The starting design was an antibody Fv set against a DUF4258 domain-containing protein from Ignavibacteria, or possibly one domain of it.

Target: MSNFILSEHAKKVITERKIDVKWIDQACRKPDHVDNDKKSINLEHRLKIITDYDNRVLRVVCNVESDPITIVTAFFDRRMKGELK

Starting design: VH: QVQLQESGPGLVKPSETLSLTCTVSGGSISDYAWSWIRQPPGKGLEWIGYIEYPDLTYYNPSLKSRVTISVDTAKNQFSLNLNSVTAADTAVYYCARNFGFYGDSSSYYEILDVWGQGTPVTVSS VL: DIVMTQSPLSLPVTPGEPASMSCRSSQSLLDIFGESGLDWYLQKPGQSPQLLIYLASNRFSGVSDRFSGSGSGTNFTLKISRVEAEDVGVYYCMQHKNGLFTFGPGTKVDIK

Binder residues carry the prefix H: or L: for the heavy or light chain, target residues carry none, and numbering is sequential along each chain. All structures were computed, and the effect of each mutation was inferred from a predicted interface rather than measured.

The Fv faced a surface rich in arginine and lysine. In CDR-H2, H:Glu52 formed salt bridges with Arg56 and Arg78, while H:Leu56 and H:Tyr58 met Lys18 and Glu16. CDR-H3 laid H:Tyr102 across His45, Arg59 and Phe75 on the target's strands and paired H:Glu110 with Arg78. From the light chain, L:Ile32 rested on His9, L:Phe33 covered Val72 and Thr73, and L:Asn98 hydrogen-bonded to Lys12. Each trial was built on and compared with the best design so far, called the reference.

## Trial 1: L:Gly99

The first mutation changed light-chain glycine 99, a CDR-L3 residue with no steady target contact, to asparagine. It was predicted to strengthen binding and was carried forward. L:Asn99 lightly touched the helical residues Glu16 and Arg17. An amide can both donate and accept hydrogen bonds, which probably suited these oppositely charged neighbours.

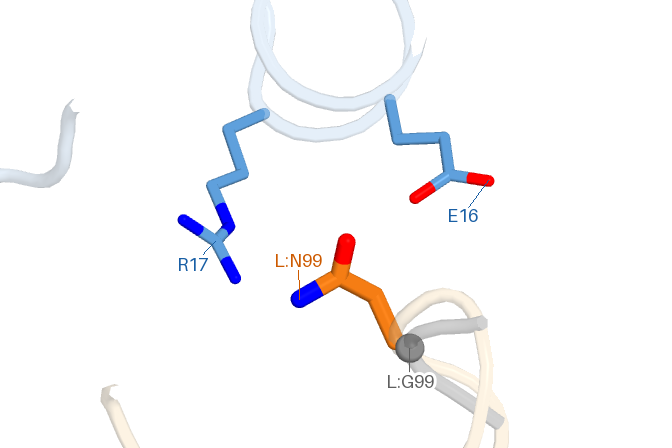
L:Gly99 to asparagine beside Glu16 and Arg17, with the old residue in gray, the new in orange and target residues in blue. Dashes in these pictures mark polar contacts in a single prediction; some don't hold up in repeat predictions, and the text doesn't count them.

## Trial 2: H:Phe99

In CDR-H3, phenylalanine 99, which grazed Arg78 and Arg79, was mutated to tyrosine. Predicted binding was essentially unchanged, and the reference stood. H:Tyr99 packed against Arg79, but its hydroxyl found no evident partner.

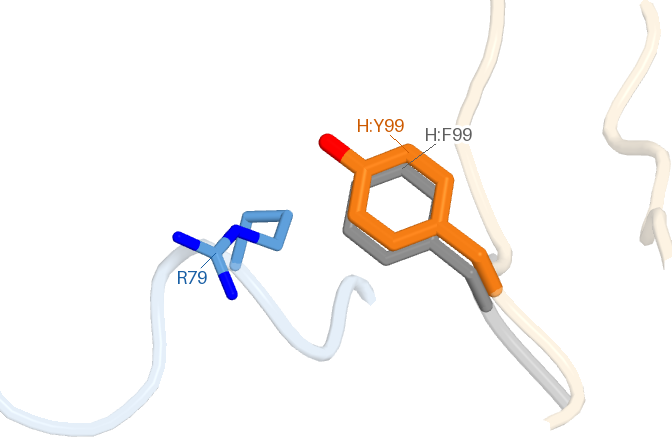
H:Phe99 to tyrosine, shown with Arg79.

## Trial 3: H:Ser30

Serine 30 of CDR-H1, which made a backbone hydrogen bond to Arg56, was changed to tyrosine. This was predicted to weaken binding greatly and was discarded. H:Tyr30 only brushed Asp54, Arg56 and Lys81, while H:Tyr53 lost its packing on Asp54 and H:Thr57 its backbone bond to Lys18. The large ring may have disturbed the seating of neighbouring CDR-H2.

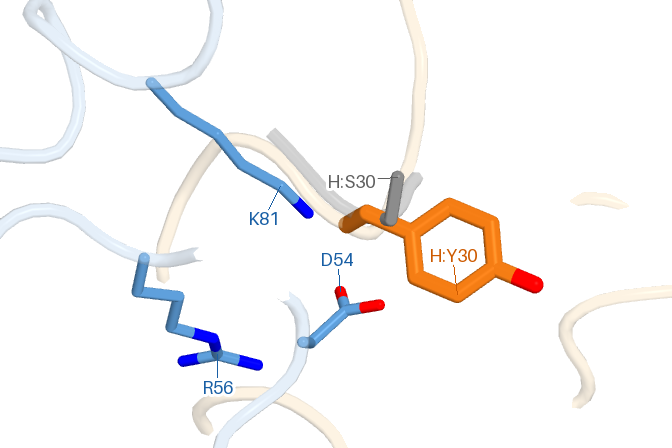
H:Ser30 to tyrosine, with Asp54, Arg56 and Lys81.

## Trial 4: H:Tyr58

H:Tyr58 in CDR-H2 lay against Glu16 and hydrogen-bonded to its backbone. Mutating tyrosine 58 to phenylalanine was predicted to strengthen binding, giving a new reference. The ring now packed on both Glu16 and Arg17. Arg17 also gained a hydrogen bond from H:Tyr50 and a salt bridge from H:Glu52, and H:Asp31 paired with Lys81. Some contacts with Asp54, Arg56 and Arg78 were lost. Removing the hydroxyl may have freed the ring to settle against the helix, favoring a polar network around Arg17.

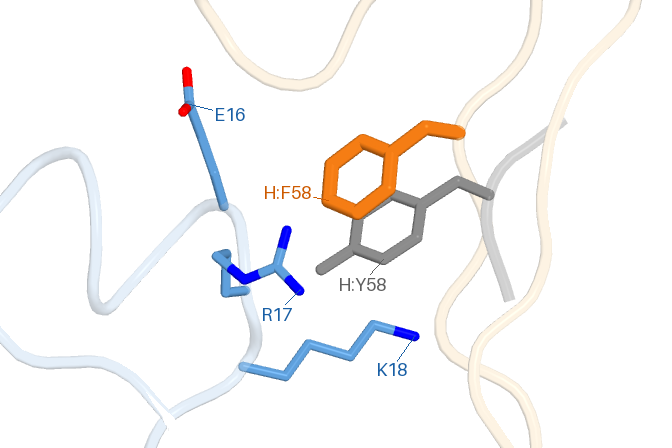
H:Tyr58 to phenylalanine, with Glu16, Arg17 and Lys18.

## Trial 5: H:Phe99

Heavy-chain phenylalanine 99 to tyrosine was tried again, with H:Phe99 now packed on Arg79. The change had no appreciable effect on predicted binding and was not kept. Tyrosine preserved the packing, although L:Glu35 lost a salt bridge to Lys39. Either ring seemed to serve.

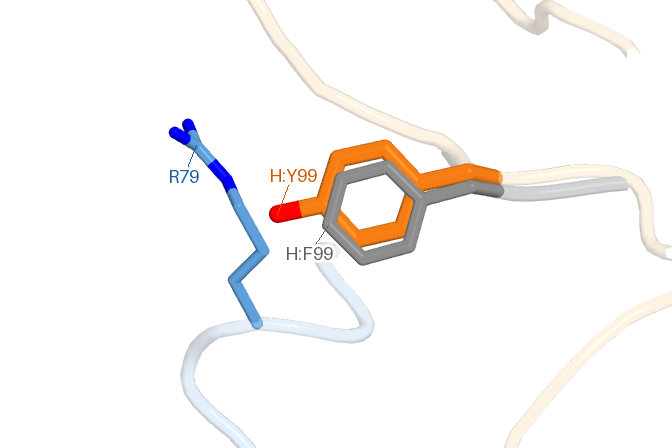
H:Phe99 to tyrosine in this reference, beside Arg79.

## Trial 6: L:Asn98

Light-chain asparagine 98, the CDR-L3 hydrogen-bond partner of Lys12, was mutated to isoleucine. Binding was predicted to weaken, so the asparagine stayed. L:Ile98 made only glancing contact with Lys12 and Glu16. A hydrocarbon side chain cannot accept a hydrogen bond from lysine, and a restored backbone bond between H:Ser30 and Arg56 apparently did not compensate.

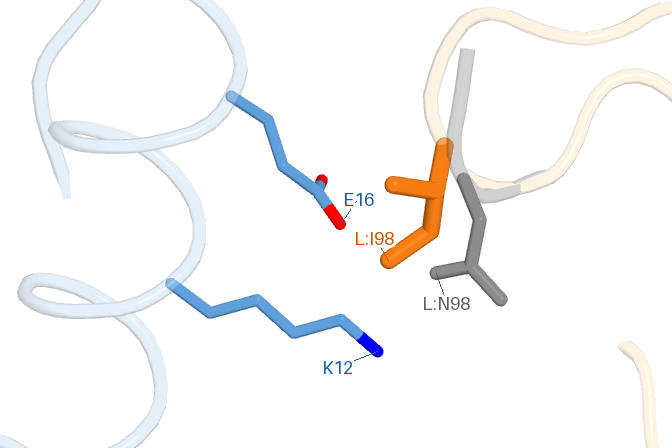
L:Asn98 to isoleucine, with Lys12 and Glu16.

## Trial 7: H:Leu56

Leucine 56 of CDR-H2, packed against Arg17 and Lys18, was changed to isoleucine. The mutation was predicted to weaken binding and was dropped. H:Ile56 touched the same residues, so the contacts did not explain the result. Branching closer to the backbone may have fitted less comfortably.

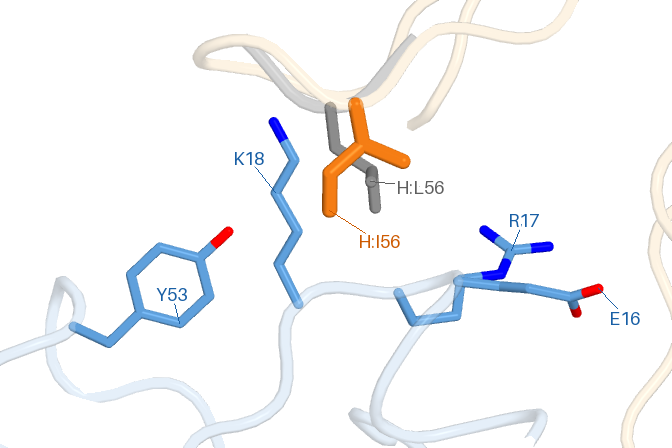
H:Leu56 to isoleucine, with Glu16, Arg17, Lys18 and the target's Tyr53.

## Trial 8: H:Phe101

H:Phe101 in CDR-H3 also rested on Arg79. Changing phenylalanine 101 to glutamate left predicted binding about level, and the reference was retained. H:Glu101 kept the packing and added a salt bridge to Arg79, while H:Asp104 gained one to Lys38. However, the backbone bond from H:Gly103 to Lys38, the packing of H:Ser106 on Val61 and the bridge from L:Glu35 to Lys39 disappeared. Gains and losses may have cancelled.

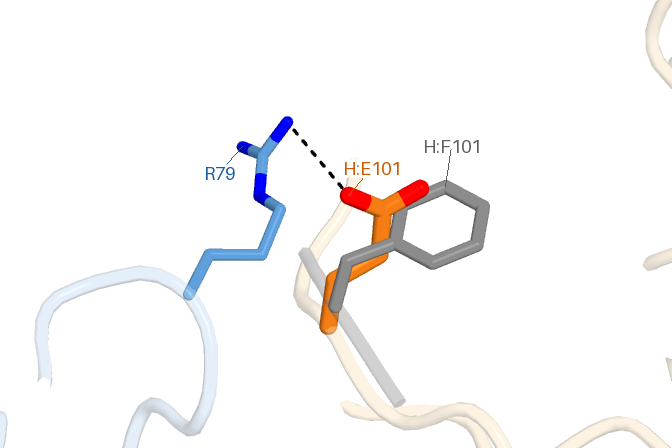
H:Phe101 to glutamate, shown with Arg79.

## Trial 9: H:Phe58

Heavy-chain phenylalanine 58, lying on Glu16 and Arg17, was mutated to leucine. A large weakening of binding was predicted, and phenylalanine remained. H:Leu58 had no steady target contact, and the salt bridges from H:Glu52 to Arg17 and H:Asp31 to Lys81 were among the losses. The position seemed to need the reach and flat face of a ring, beyond hydrophobicity alone.

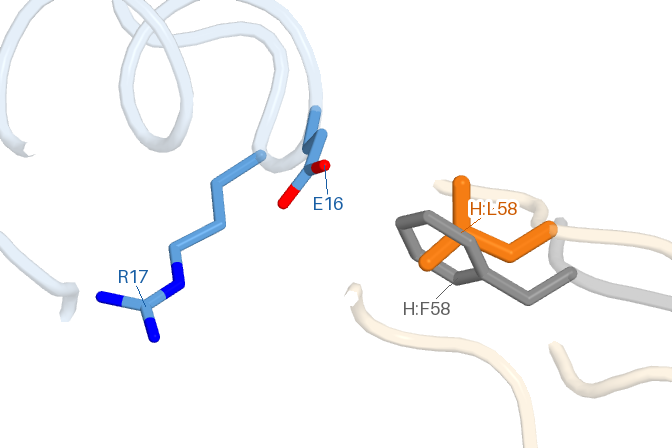
H:Phe58 to leucine, with Glu16 and Arg17.

## Trial 10: H:Leu56

Heavy-chain leucine 56, still against Arg17 and Lys18, was next changed to phenylalanine. This was predicted to weaken binding sharply and was set aside. H:Phe56 packed on Lys18 and the target's Tyr53 but left Arg17, which also lost its bonds to H:Tyr50 and H:Glu52. Some of the starting design's contacts returned, suggesting that the bulkier residue shifted the loop away from its arrangement around Arg17.

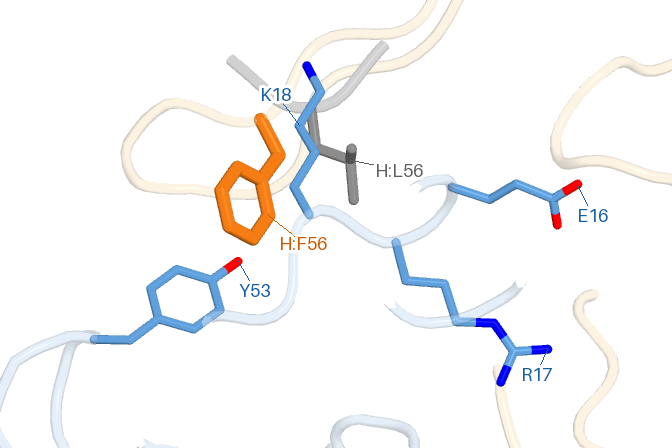
H:Leu56 to phenylalanine, with Glu16, Arg17, Lys18 and the target's Tyr53.

## Trial 11: H:Leu56

Mutating the same leucine 56 to glutamate placed an acid where hydrocarbon had met Arg17 and Lys18. Predicted binding was much weaker, and leucine was kept. H:Glu56 formed a salt bridge with the target's Arg56 instead of packing on those residues, and Arg17 again lost H:Tyr50 and H:Glu52. Together, the three substitutions suggested that leucine's particular shape suited the aliphatic stems of Arg17 and Lys18.

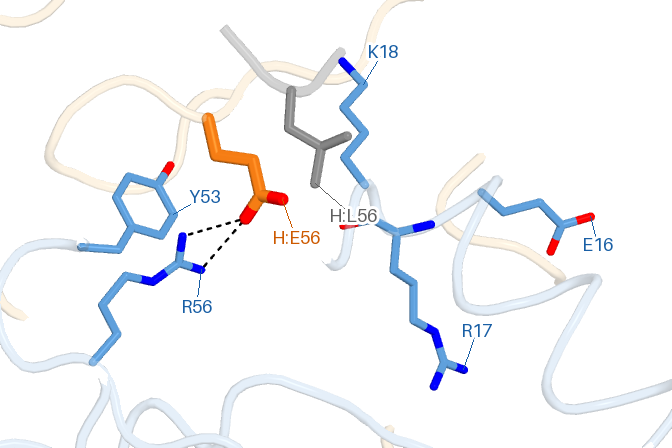
H:Leu56 to glutamate, with the target's Glu16, Arg17, Lys18, Tyr53 and Arg56.

## Trial 12: H:Tyr32

In CDR-H1, tyrosine 32, which only skimmed Arg78, was changed to aspartate. The mutation was predicted to strengthen binding and entered the reference. H:Asp32 formed a salt bridge with Arg79, and new backbone hydrogen bonds linked H:Asp31 and H:Gly100 to Arg79 and H:Asn98 to Arg78. H:Asp31 gave up Lys81, and H:Tyr108 lost a hydrogen bond to Arg78. The short acid probably complemented this basic helical segment while letting both loops approach it more closely.

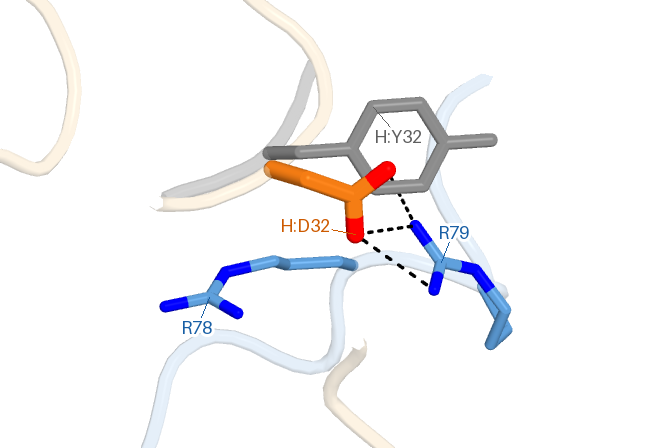
H:Tyr32 to aspartate, with Arg78 and Arg79.

## Trial 13: L:Glu35

Glutamate 35 of CDR-L1, by now in only slight contact with Lys39, was mutated to tryptophan. Binding was predicted to be much the same, and the reference stood. L:Trp35 touched Lys39 just as lightly, suggesting a peripheral position where neither charge nor size mattered much.

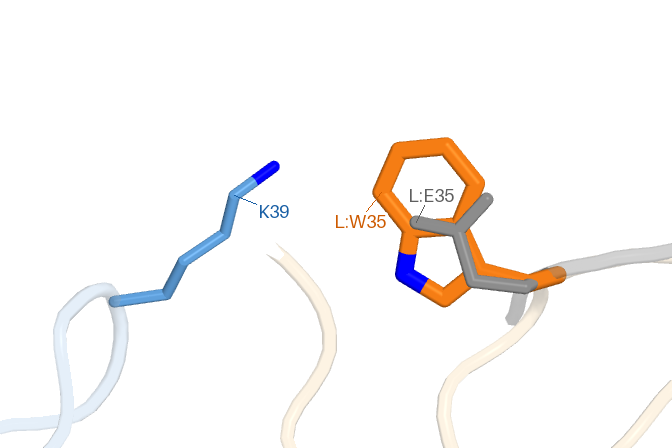
L:Glu35 to tryptophan, beside Lys39.

## Trial 14: H:Tyr53

H:Tyr53 in CDR-H2 made a backbone hydrogen bond to Arg56. Changing tyrosine 53 to tryptophan neither strengthened nor weakened predicted binding appreciably, and was not adopted. H:Trp53 kept that bond and added packing on Asp54 and Arg56. The contacts did not explain why the extra packing brought no benefit.

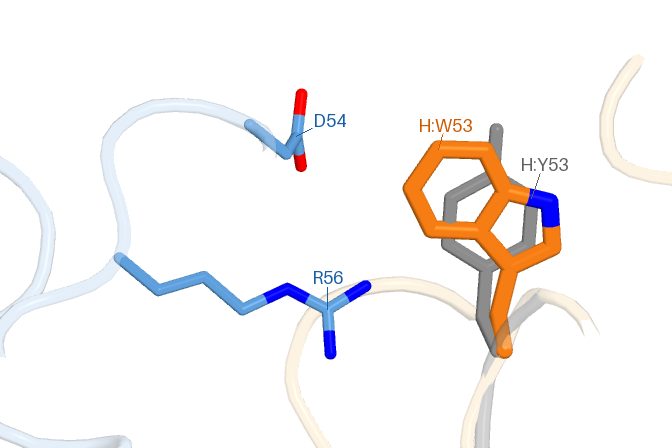
H:Tyr53 to tryptophan, with Asp54 and Arg56.

## Trial 15: H:Asp104

Aspartate 104 of CDR-H3, which grazed the loop residues Lys38 and Lys39, was mutated to glutamine. Predicted binding held steady, leaving the reference in place. H:Gln104 made equally faint contacts, so the negative charge appeared to contribute little.

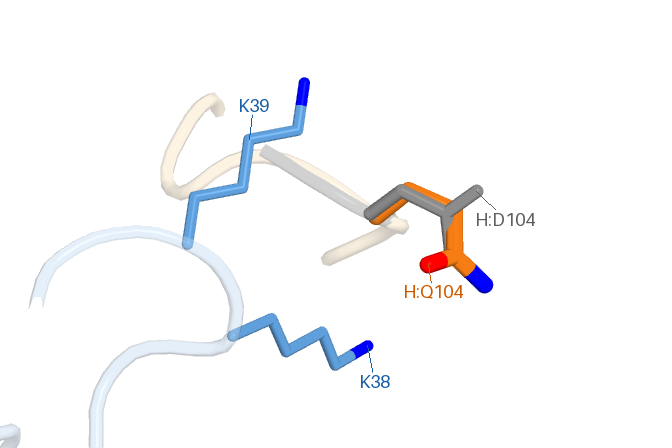
H:Asp104 to glutamine, with Lys38 and Lys39.

## Trial 16: H:Asp104

Heavy-chain aspartate 104, at the fringe of the same lysines, was also changed to serine. No real change in binding was predicted, and aspartate stayed. H:Ser104 likewise only brushed Lys38 and Lys39, consistent with a loosely engaged site that tolerated polar residues of different lengths.

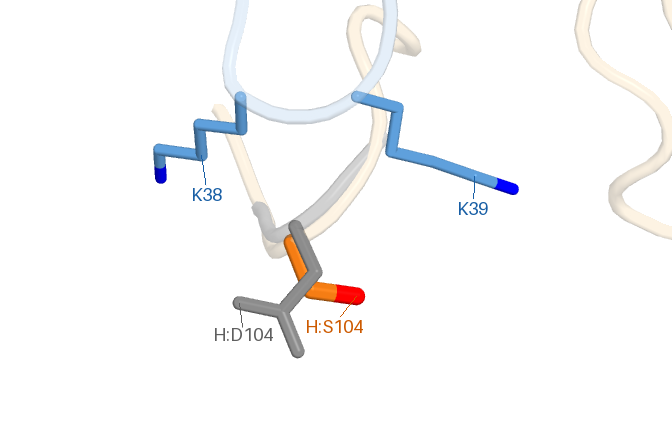
H:Asp104 to serine, with Lys38 and Lys39.

## The resulting design

The best design was the reference from trial 12, combining light-chain glycine 99 to asparagine, heavy-chain tyrosine 58 to phenylalanine and heavy-chain tyrosine 32 to aspartate. It was predicted to bind far more strongly than the starting design, and its interface was modelled with confidence.

Final design: VH: QVQLQESGPGLVKPSETLSLTCTVSGGSISDDAWSWIRQPPGKGLEWIGYIEYPDLTFYNPSLKSRVTISVDTAKNQFSLNLNSVTAADTAVYYCARNFGFYGDSSSYYEILDVWGQGTPVTVSS VL: DIVMTQSPLSLPVTPGEPASMSCRSSQSLLDIFGESGLDWYLQKPGQSPQLLIYLASNRFSGVSDRFSGSGSGTNFTLKISRVEAEDVGVYYCMQHKNNLFTFGPGTKVDIK

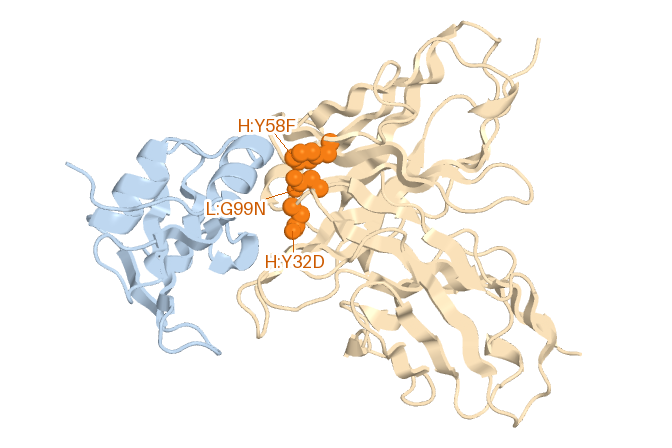
The final complex, with the target in pale blue, the binder in pale orange and side chains differing from the start as orange spheres.

The predictions favored a binder that closely engaged two helical patches. At Lys12, Glu16 and Arg17, they favored hydrogen-bonding amides at L:98 and L:99, a phenyl ring at H:58 and leucine at H:56, which also covered Lys18. At Arg78 and Arg79, they favored a short acid at H:32, accompanied by backbone hydrogen bonds. H:Glu52 and H:Glu110 linked the patches through salt bridges to both Arg17 and Arg78, while H:Tyr102, H:Tyr108 and L:Phe33 covered the strands, although none of these five was varied.

The predictions disfavored a bulky ring at H:30, a hydrophobic replacement for L:Asn98, loss of the ring at H:58, and isoleucine, phenylalanine or glutamate at H:56. The substitutions tried at H:53, H:99, H:101, H:104 and L:35 made little difference. Even on this basic surface, an added acid was favored only where its salt bridge came with a better fit of the surrounding loops.